The target was a bacterial helix-turn-helix domain-containing protein.

Target sequence: MPTDTLDRPGQRSATRCATPGLAAVVAYVQAHAGEPLTPHELARVGCMSVRTLHAAFQQALGETPMSHLRRVRLERVRAELLRGDPARVRVTDVATAWGFCHQSRFAQQYRDRFGELPSRTLRS

Starting minibinder sequence: MSKKKSIEEKIEEEKKELKKLVKLFDSGEEEKIKNSKWYKKLVKKRDEMLKNPENYDENGKPIVTDEDYDDDSLLDYIGMNVRFKLKKLLQ

Folding the sequences together gives this model.
């Protein structure tokens, strides 16, 4: 019995009742991860309440919107460190550019995600 | 009628203030940053959100959680915001 298709004409939404605008929020995070963002701004981008935004992210991605943003930012830090010249690039400068202004917390989050410290990545 | 600083004078004053804040972050002066009006405003917004019943689901669990609003997360947001605003003003 189809449970997710017939009540929303003109939508291509998936089987789990994804809210309108989630894909827009995910794309916005990808495009604007280097800018200061809040849950309120992301909710507005998706044309939804903060409550709906969090529910949609939890249901579709299993994490909060700000946790998702942080994961994207960690990937961007890693990408810069991988291409960076160790003689010219400082880990702390890259981290702060992507919104990680508390260095011990950043190093722990980076190591938890990538299995190595950011300084090791820069030297690789 | 009122006296007005020129737009250019206001911009230069803002640049100086933002550069000072960036230096506080670079030097690790977290206590001075936590005493700033910017930080206190965010703490107040956090406290208001945590008191709002609409932030809790039918089981009493918070919808917007915790790790996005702790002191370190607020410091991260302010640091990024200050640098972003300064970057825009220098362009």
């Amino acid at each position: 019995m189809p449970t997710d298709t017939l009540d929303r004409p003109g939508q291509r939404s998936a089987t789990r009742c994804a809210t309108p605008g989630l894909a827009a929020v995910v794309a916005y995070v990808q495009a604007h991860a280097g800018e200061p963002l809040t849950p309120h701004e992301l909710a507005r981008v998706g044309c939804m309440s903060v409550r709906t935004l969090h529910a949609a992210f939890q249901q579709a991605l299993g994490e909060t919107p700000m946790s998702h943003l942080r994961r994207v930012r960690l990937e961007r830090v890693r990408a810069e460190l991988l291409r960076g010249d160790p003689a010219r690039v400082r880990v702390t400068d890259v981290a702060t550019a992507w919104g990680f202004c508390h260095q011990s917390r950043f190093a722990q989050q980076y190591r938890d995600r990538f299995g190595e410290l950011p300084s090791r990545t820069l030297r690789s | 009628m009122s006296k007005k600083k020129s737009i250019e004078e206001k911009i230069e004053e803002e640049k100086k203030e933002l550069k000072k804040l960036v230096k506080l972050f670079d030097s690790g002066e977290e206590e001075k940053i936590k005493n700033s009006k910017w930080y206190k405003k965010l703490v107040k917004k956090r406290d208001e959100m945590l008191k709002n019943p609409e932030n809790y689901d039918e089981n009493g669990k918070p919808i917007v959680t915790d790790e996005d609003y702790d002191d370190d997360s607020l410091l991260d947001y302010i640091g990024m915001n200050v640098r972003f605003k300064l970057k825009k003003l220098l362009q």

All structures and outcomes described here were predicted by computation, and none was measured experimentally.

## Step 1: positions 75 and 80

Leu75Met and Met80Tyr, both in binder helix 4, sent computed binding sharply down. Leu75 had only grazed target Cys101, whereas Met80 had lain against target Gly34, Glu35, Pro36, Arg73, Trp98 and Gly99. A rigid ring may have fitted that site less well than flexible methionine, but the variant could not be placed reliably enough to tell. The starting design remained the baseline.

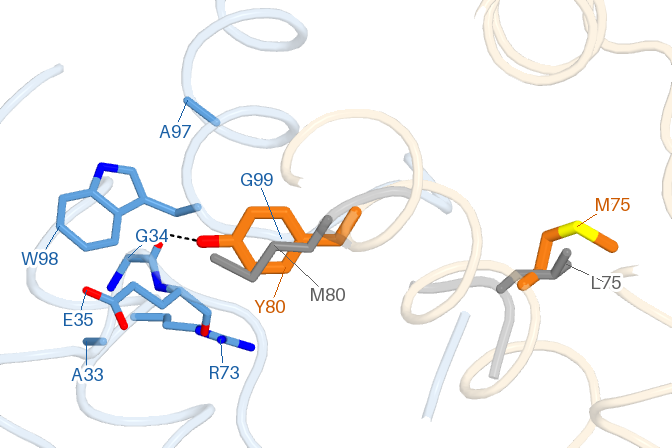
Met80Tyr and Leu75Met, with old side chains in gray, new ones in orange and target residues, including Gly34, Arg73 and Trp98, in blue. Throughout, dashed lines are the polar contacts of just the one model drawn; the discussion ignores those that don't recur across predictions.

## Step 2: positions 58 and 77

The predicted effect of Glu58Asp with Tyr77Pro was strongly negative. Binder loop residue Glu58 had been marginal to target Arg51, while Tyr77 had rested on target Pro36 and Thr38. The variant's position on the target was uncertain, although proline, which lacks a backbone NH, plausibly disrupted helix 4. Neither substitution was kept.

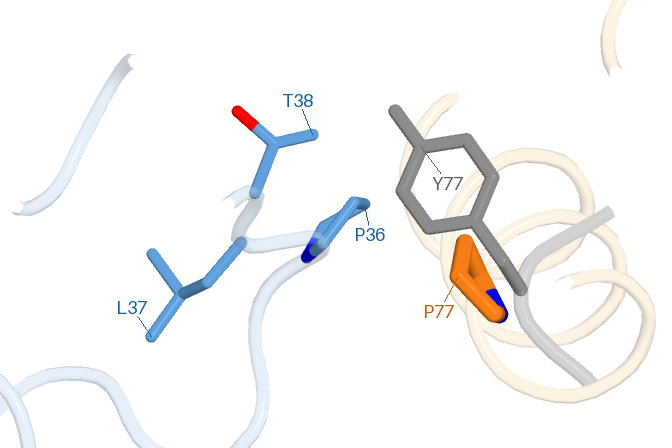
Tyr77Pro beside target Pro36, Leu37 and Thr38.

## Step 3: positions 26 and 63

Asp26Leu and Ile63Tyr gave lower predicted affinity. In binder helix 1, Leu26 brushed target Thr96, where aspartate had made no lasting contact. In the binder's long loop, Tyr63 preserved isoleucine's contacts with target Arg51 and His54 and added a hydrogen bond to Arg51. The binder also shifted, perhaps to accommodate the ring, so the extra bond came with a different overall fit. The baseline stood.

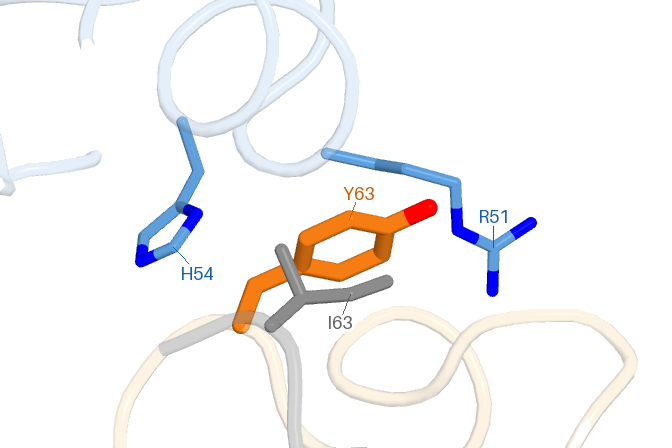
Ile63Tyr with target Arg51 and His54.

## Step 4: positions 26, 69 and 81

Computed binding went down with Asp26Leu, Tyr69Leu and Asn81Gln. Leu26 skimmed target Asp93 and Thr96, and Gln81 met target Pro36 as asparagine had. In the loop, Leu69 lost tyrosine's light contact with target Pro39, and binder Val64 left target His54. Asp26Leu was common to this decline and the previous one, but was never tested alone. All three were discarded.

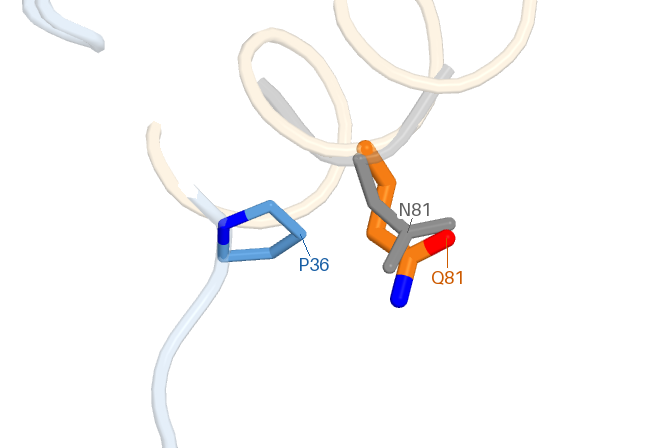
Asn81Gln next to target Pro36.

## Step 5: positions 78 and 81

With Ile78Leu and Asn81Lys in helix 4, predicted affinity was higher. Position 78 stayed off the interface, and Lys81 lay against target Pro36 like its predecessor, so local contacts did not explain the gain. Further away, binder Val64, Asp68 and Tyr69 settled against target Val50, Thr64 and Pro39, respectively, while Ile63 lost its packing with target His54. Both substitutions entered the baseline.

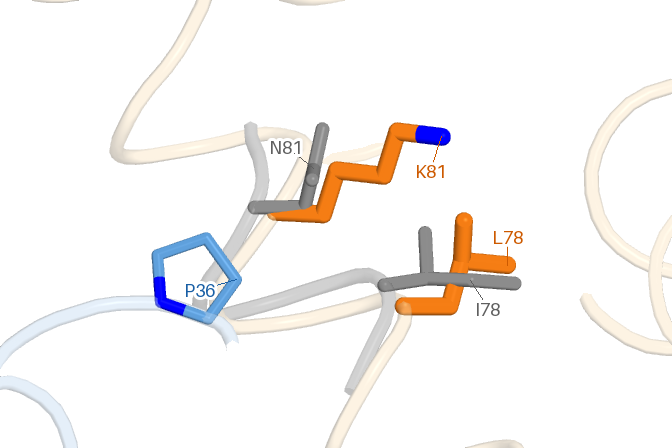
Asn81Lys and Ile78Leu, shown with target Pro36.

## Step 6: positions 63, 80 and 81

Ile63Leu, Met80Gln and Lys81Arg left computed binding essentially unchanged. Leu63 added target His54 to the existing Arg51 contact, and Arg81 stayed on target Pro36. Gln80 gave up methionine's contact with target Trp98 but formed hydrogen bonds to target Arg73 and the backbone of Gly34 and Glu35. This site thus appeared to accept a flexible polar side chain, with hydrogen bonds possibly offsetting lost nonpolar contact. The baseline was retained.

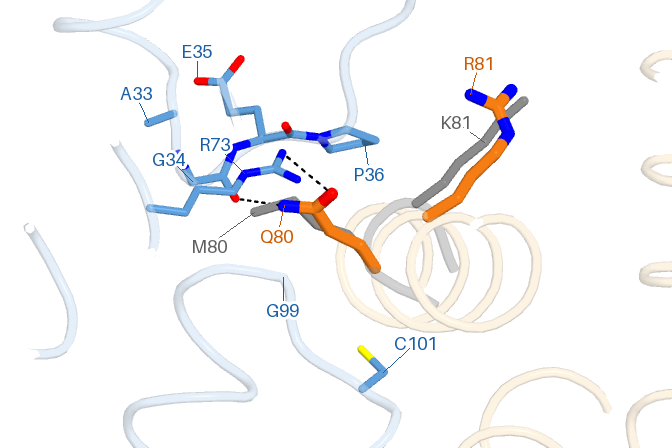
Met80Gln and Lys81Arg near target Gly34, Glu35, Pro36 and Arg73.

## Step 7: positions 30, 52 and 69

Glu30Leu, Asn52Ser and Tyr69Phe had a positive predicted effect. In binder helix 2, Leu30 remained against target His102 without glutamate's hydrogen bond. Loop position 52 stayed clear of the target, and Phe69 kept the ring contact with target Pro39, suggesting that the hydroxyl was dispensable. Binder Asp70 also gained a salt bridge to target Arg105, and Ile63 took over from Val64 against target Val50 and His54. No substitution could be credited individually, and all three were carried forward.

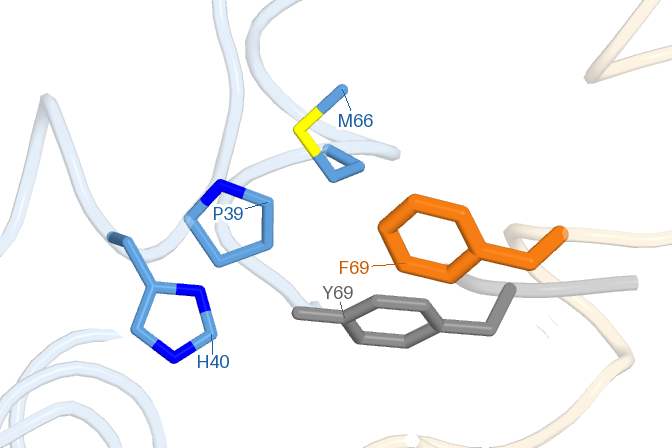
Tyr69Phe with target Pro39, His40 and Met66.

## Step 8: positions 68, 72 and 80

Predicted affinity was much lower after Asp68Glu, Asp72Ala and Met80Phe. In the loop, Glu68 hydrogen-bonded to target His54 as well as Thr64, but lost aspartate's contact with Met66. In helix 4, Ala72 touched target His102 in addition to Arg105, and Phe80 had the same neighbors as methionine. These contacts did not account for so large a loss, though an aromatic residue at 80 had also featured in step 1. The set was dropped.

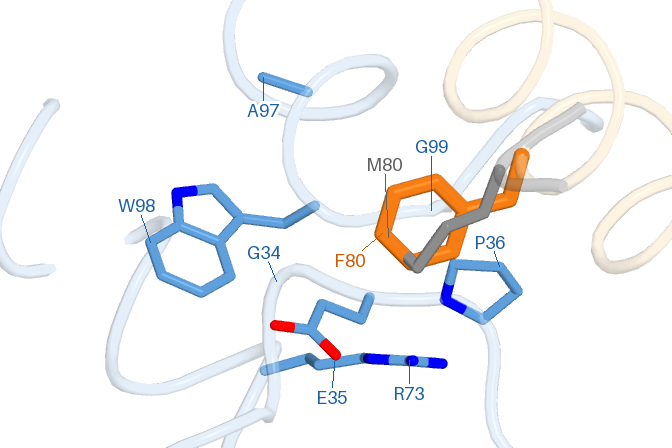
Met80Phe among target Gly34, Glu35, Pro36, Arg73, Trp98 and Gly99.

## Step 9: positions 68 and 76

Asp68Met and Asp76Pro drove computed binding far down. Met68 moved to target Thr38 and Pro39, abandoning aspartate's hydrogen bond to Thr64. Pro76 touched target Cys101 but could not reproduce Asp76's hydrogen bond to its backbone, and may have distorted helix 4. Binder Asp70 and Ser73 also lost their polar links to target Arg105, and Phe69 left Pro39. The baseline did not change.

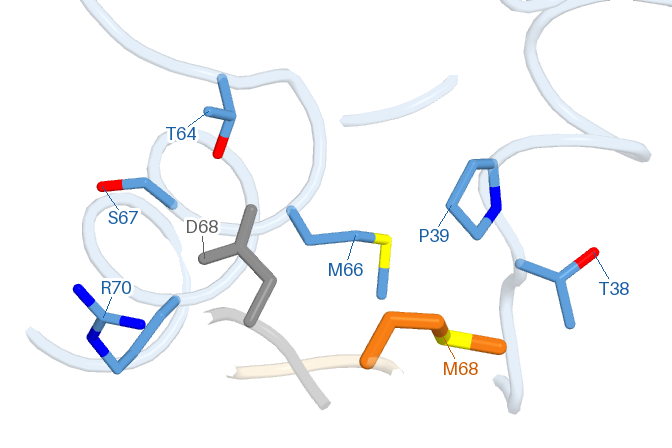
Asp68Met with target Thr38, Pro39, Thr64 and Met66.

## Step 10: positions 64 and 72

Val64His together with Asp72Thr sent computed binding up. Loop position 64 remained peripheral, with histidine lightly meeting target His54 and Thr64 rather than Val50 and His54. Thr72 lay against both target His102 and Arg105, whereas aspartate had contacted only the arginine. Binder Leu30 also reached target Cys101, the Pro53 backbone bonded to target Arg51, and Glu54 bonded to target His40. The benefit may have come from this wider adjustment, and the pair became part of the baseline.

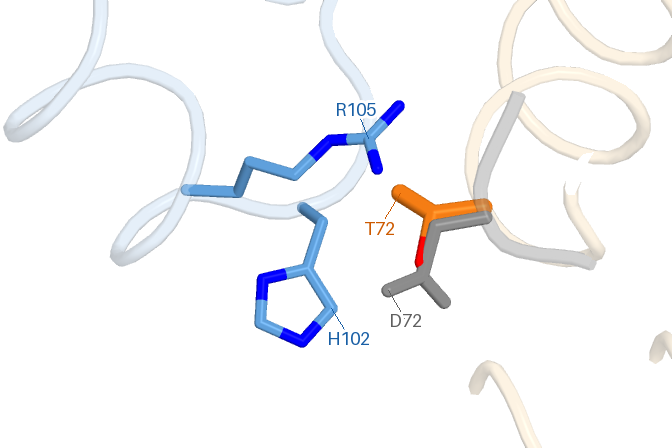
Asp72Thr beside target His102 and Arg105.

## Step 11: positions 72 and 76

For Thr72Leu with Asp76Trp, the predicted effect was heavily negative. Leu72 kept threonine's partners, target His102 and Arg105. Trp76 lay against target Arg70 and Phe100 instead of Gly99, and the hydrogen bond to the Cys101 backbone disappeared, as did that from binder Ser73 to target Arg105. A bulky indole was probably a poor replacement for a small hydrogen-bond acceptor. Neither change was adopted.

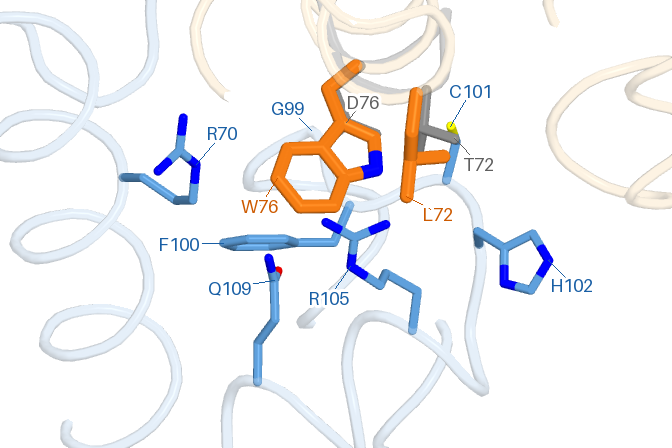
Asp76Trp and Thr72Leu near target Arg70, Phe100, Cys101, His102 and Arg105.

## Step 12: positions 30 and 63

Predicted affinity was about the same with Leu30Ile and Ile63Leu. Ile30 only grazed target Cys101, where leucine had covered both Cys101 and His102. Leu63 stayed on target His54 and exchanged Val50 for Arg51. Swapping these aliphatic isomers seemed to be tolerated, and the baseline was left as it was.

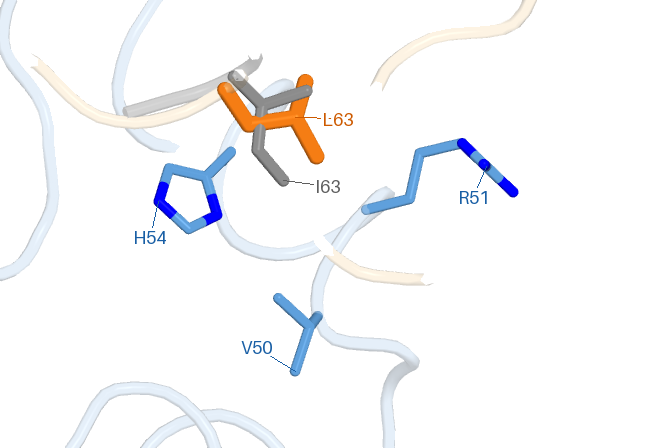
Ile63Leu with target Val50, Arg51 and His54.

## Step 13: positions 76 and 84

Asp76Gly and Phe84Tyr resulted in far lower predicted affinity. Gly76 made only faint contact with target Gly99 and Cys101 and lost the hydrogen bond to the latter's backbone; glycine also tends to weaken helices. Later in helix 4, Tyr84 no longer held phenylalanine's place against target Glu35 and Pro36. Either loss could have been responsible, and both substitutions were set aside.

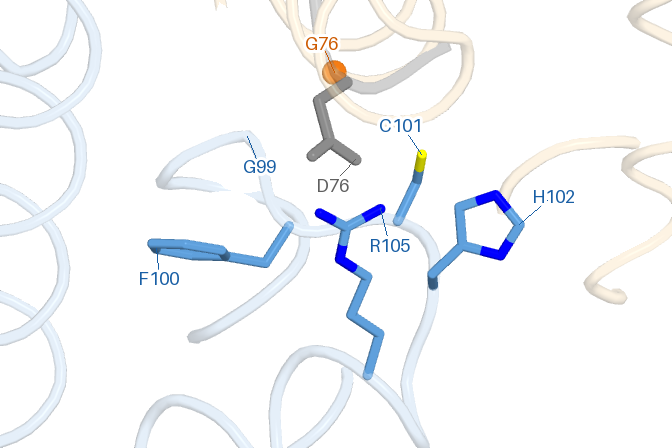
Asp76Gly beside target Gly99, Phe100, Cys101 and His102.

## Step 14: positions 56 and 67

Computed binding went down steeply with the loop substitutions Tyr56Phe and Glu67Trp. Phe56 lacked the backbone hydrogen bond that Tyr56 had made to target Arg51. Glu67 had formed a salt bridge with target Arg70, bonded to Gln109 and touched Arg105, whereas Trp67 lay against Thr38 and Pro39. Binder Pro53 and Asp68 also lost their links to target Arg51 and Arg70, respectively, suggesting that the loop had been displaced. The baseline was kept.

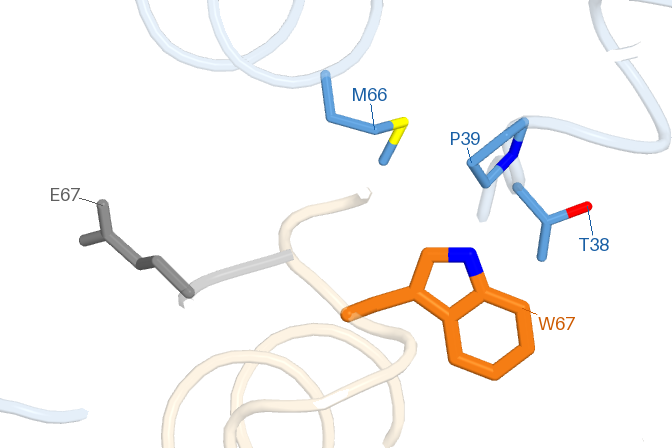
Glu67Trp with target Thr38, Pro39 and Met66, the old binder being superimposed on the new pose.

## Step 15: positions 67, 72 and 77

The predicted effect of Glu67Ser, Thr72Asp and Tyr77Asp was roughly neutral. Ser67 lost the salt bridge and only skimmed target Arg70 and Arg105, while Asp72 retained threonine's partners. Asp77 gave up target Pro36 and Thr38 for slight contact with Leu37. Unless a new hydrogen bond from binder His64 to target His54 compensated, neither Glu67 nor Tyr77 was essential, so steps 2 and 14 probably reflected more than their removal. None of the three was retained.

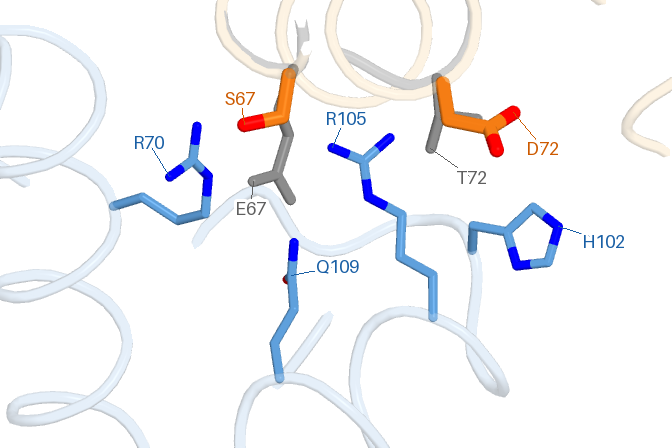
Glu67Ser and Thr72Asp with target Arg70, His102, Arg105 and Gln109.

## Step 16: positions 55, 76 and 83

Asn55Tyr, Asp76Asn and Arg83Tyr made little difference to computed binding. Loop residue Tyr55 hydrogen-bonded to target His40 and firmed up asparagine's weak contact with Val50, while Tyr83 in helix 4 met target Thr96 more fully than arginine had. Asn76 preserved the bond to the target Cys101 backbone, suggesting that size and hydrogen bonding mattered more there than charge. Binder Leu30 and Glu67 lost some packing, and the baseline stayed in place.

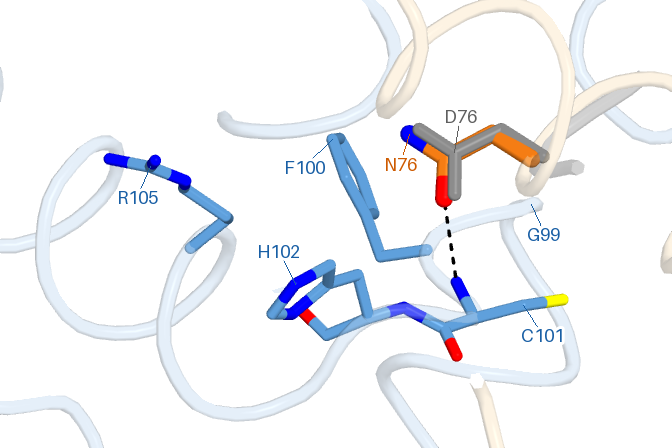
Asp76Asn next to target Gly99, Phe100, Cys101 and His102.

## Final design and target preferences

The best design was the baseline from step 10, carrying Glu30Leu, Asn52Ser, Val64His, Tyr69Phe, Asp72Thr, Ile78Leu and Asn81Lys. Its predicted affinity was far higher than that of the starting design, and its interface was modelled with confidence.

Final sequence: MSKKKSIEEKIEEEKKELKKLVKLFDSGELEKIKNSKWYKKLVKKRDEMLKSPENYDENGKPIHTDEDFDDTSLLDYLGMKVRFKLKKLLQ

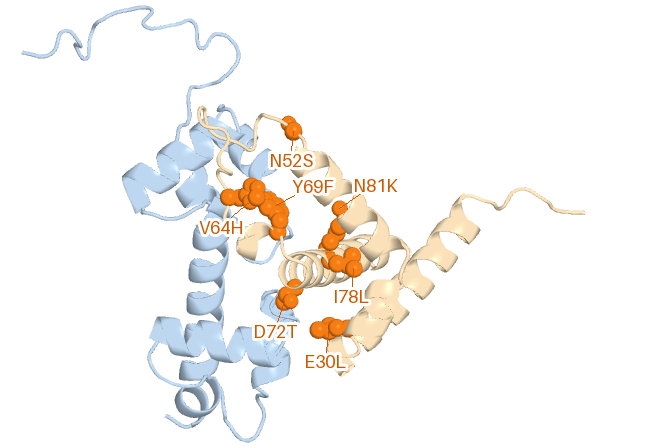
The final complex, with the target in pale blue, the binder in pale orange and side chains that differ from the start as orange spheres.

Because substitutions were always combined, preferences at single positions remained inferences. In binder helix 4, the predictions favored a small hydrogen-bond acceptor at 76 (Asp or Asn) for the target Cys101 backbone, and a flexible residue at 80 (Met or Gln) against target Gly34 to Pro36. Lys or Arg at 81 and Phe84 also covered Pro36. Thr or Asp suited position 72 beside target His102 and Arg105, with binder Phe25 and Leu30 supplying nonpolar contact around Cys101.

In the binder loop, the predictions favored backbone hydrogen bonds from Pro53 and Tyr56 to target Arg51, Ile or Leu at 63 against His54, and an aromatic ring at 69 on Pro39. Binder Asp68 and Asp70 complemented target Arg70 and Arg105, while position 67 accepted Glu or Ser.

The changes to avoid, all associated with large predicted losses, were chiefly proline within helix 4, Gly or Trp at 76, aromatic rings at 80, longer side chains at 68 and Trp at 67. Even the conservative Tyr56Phe and Phe84Tyr lost their target contacts in strongly disfavored variants.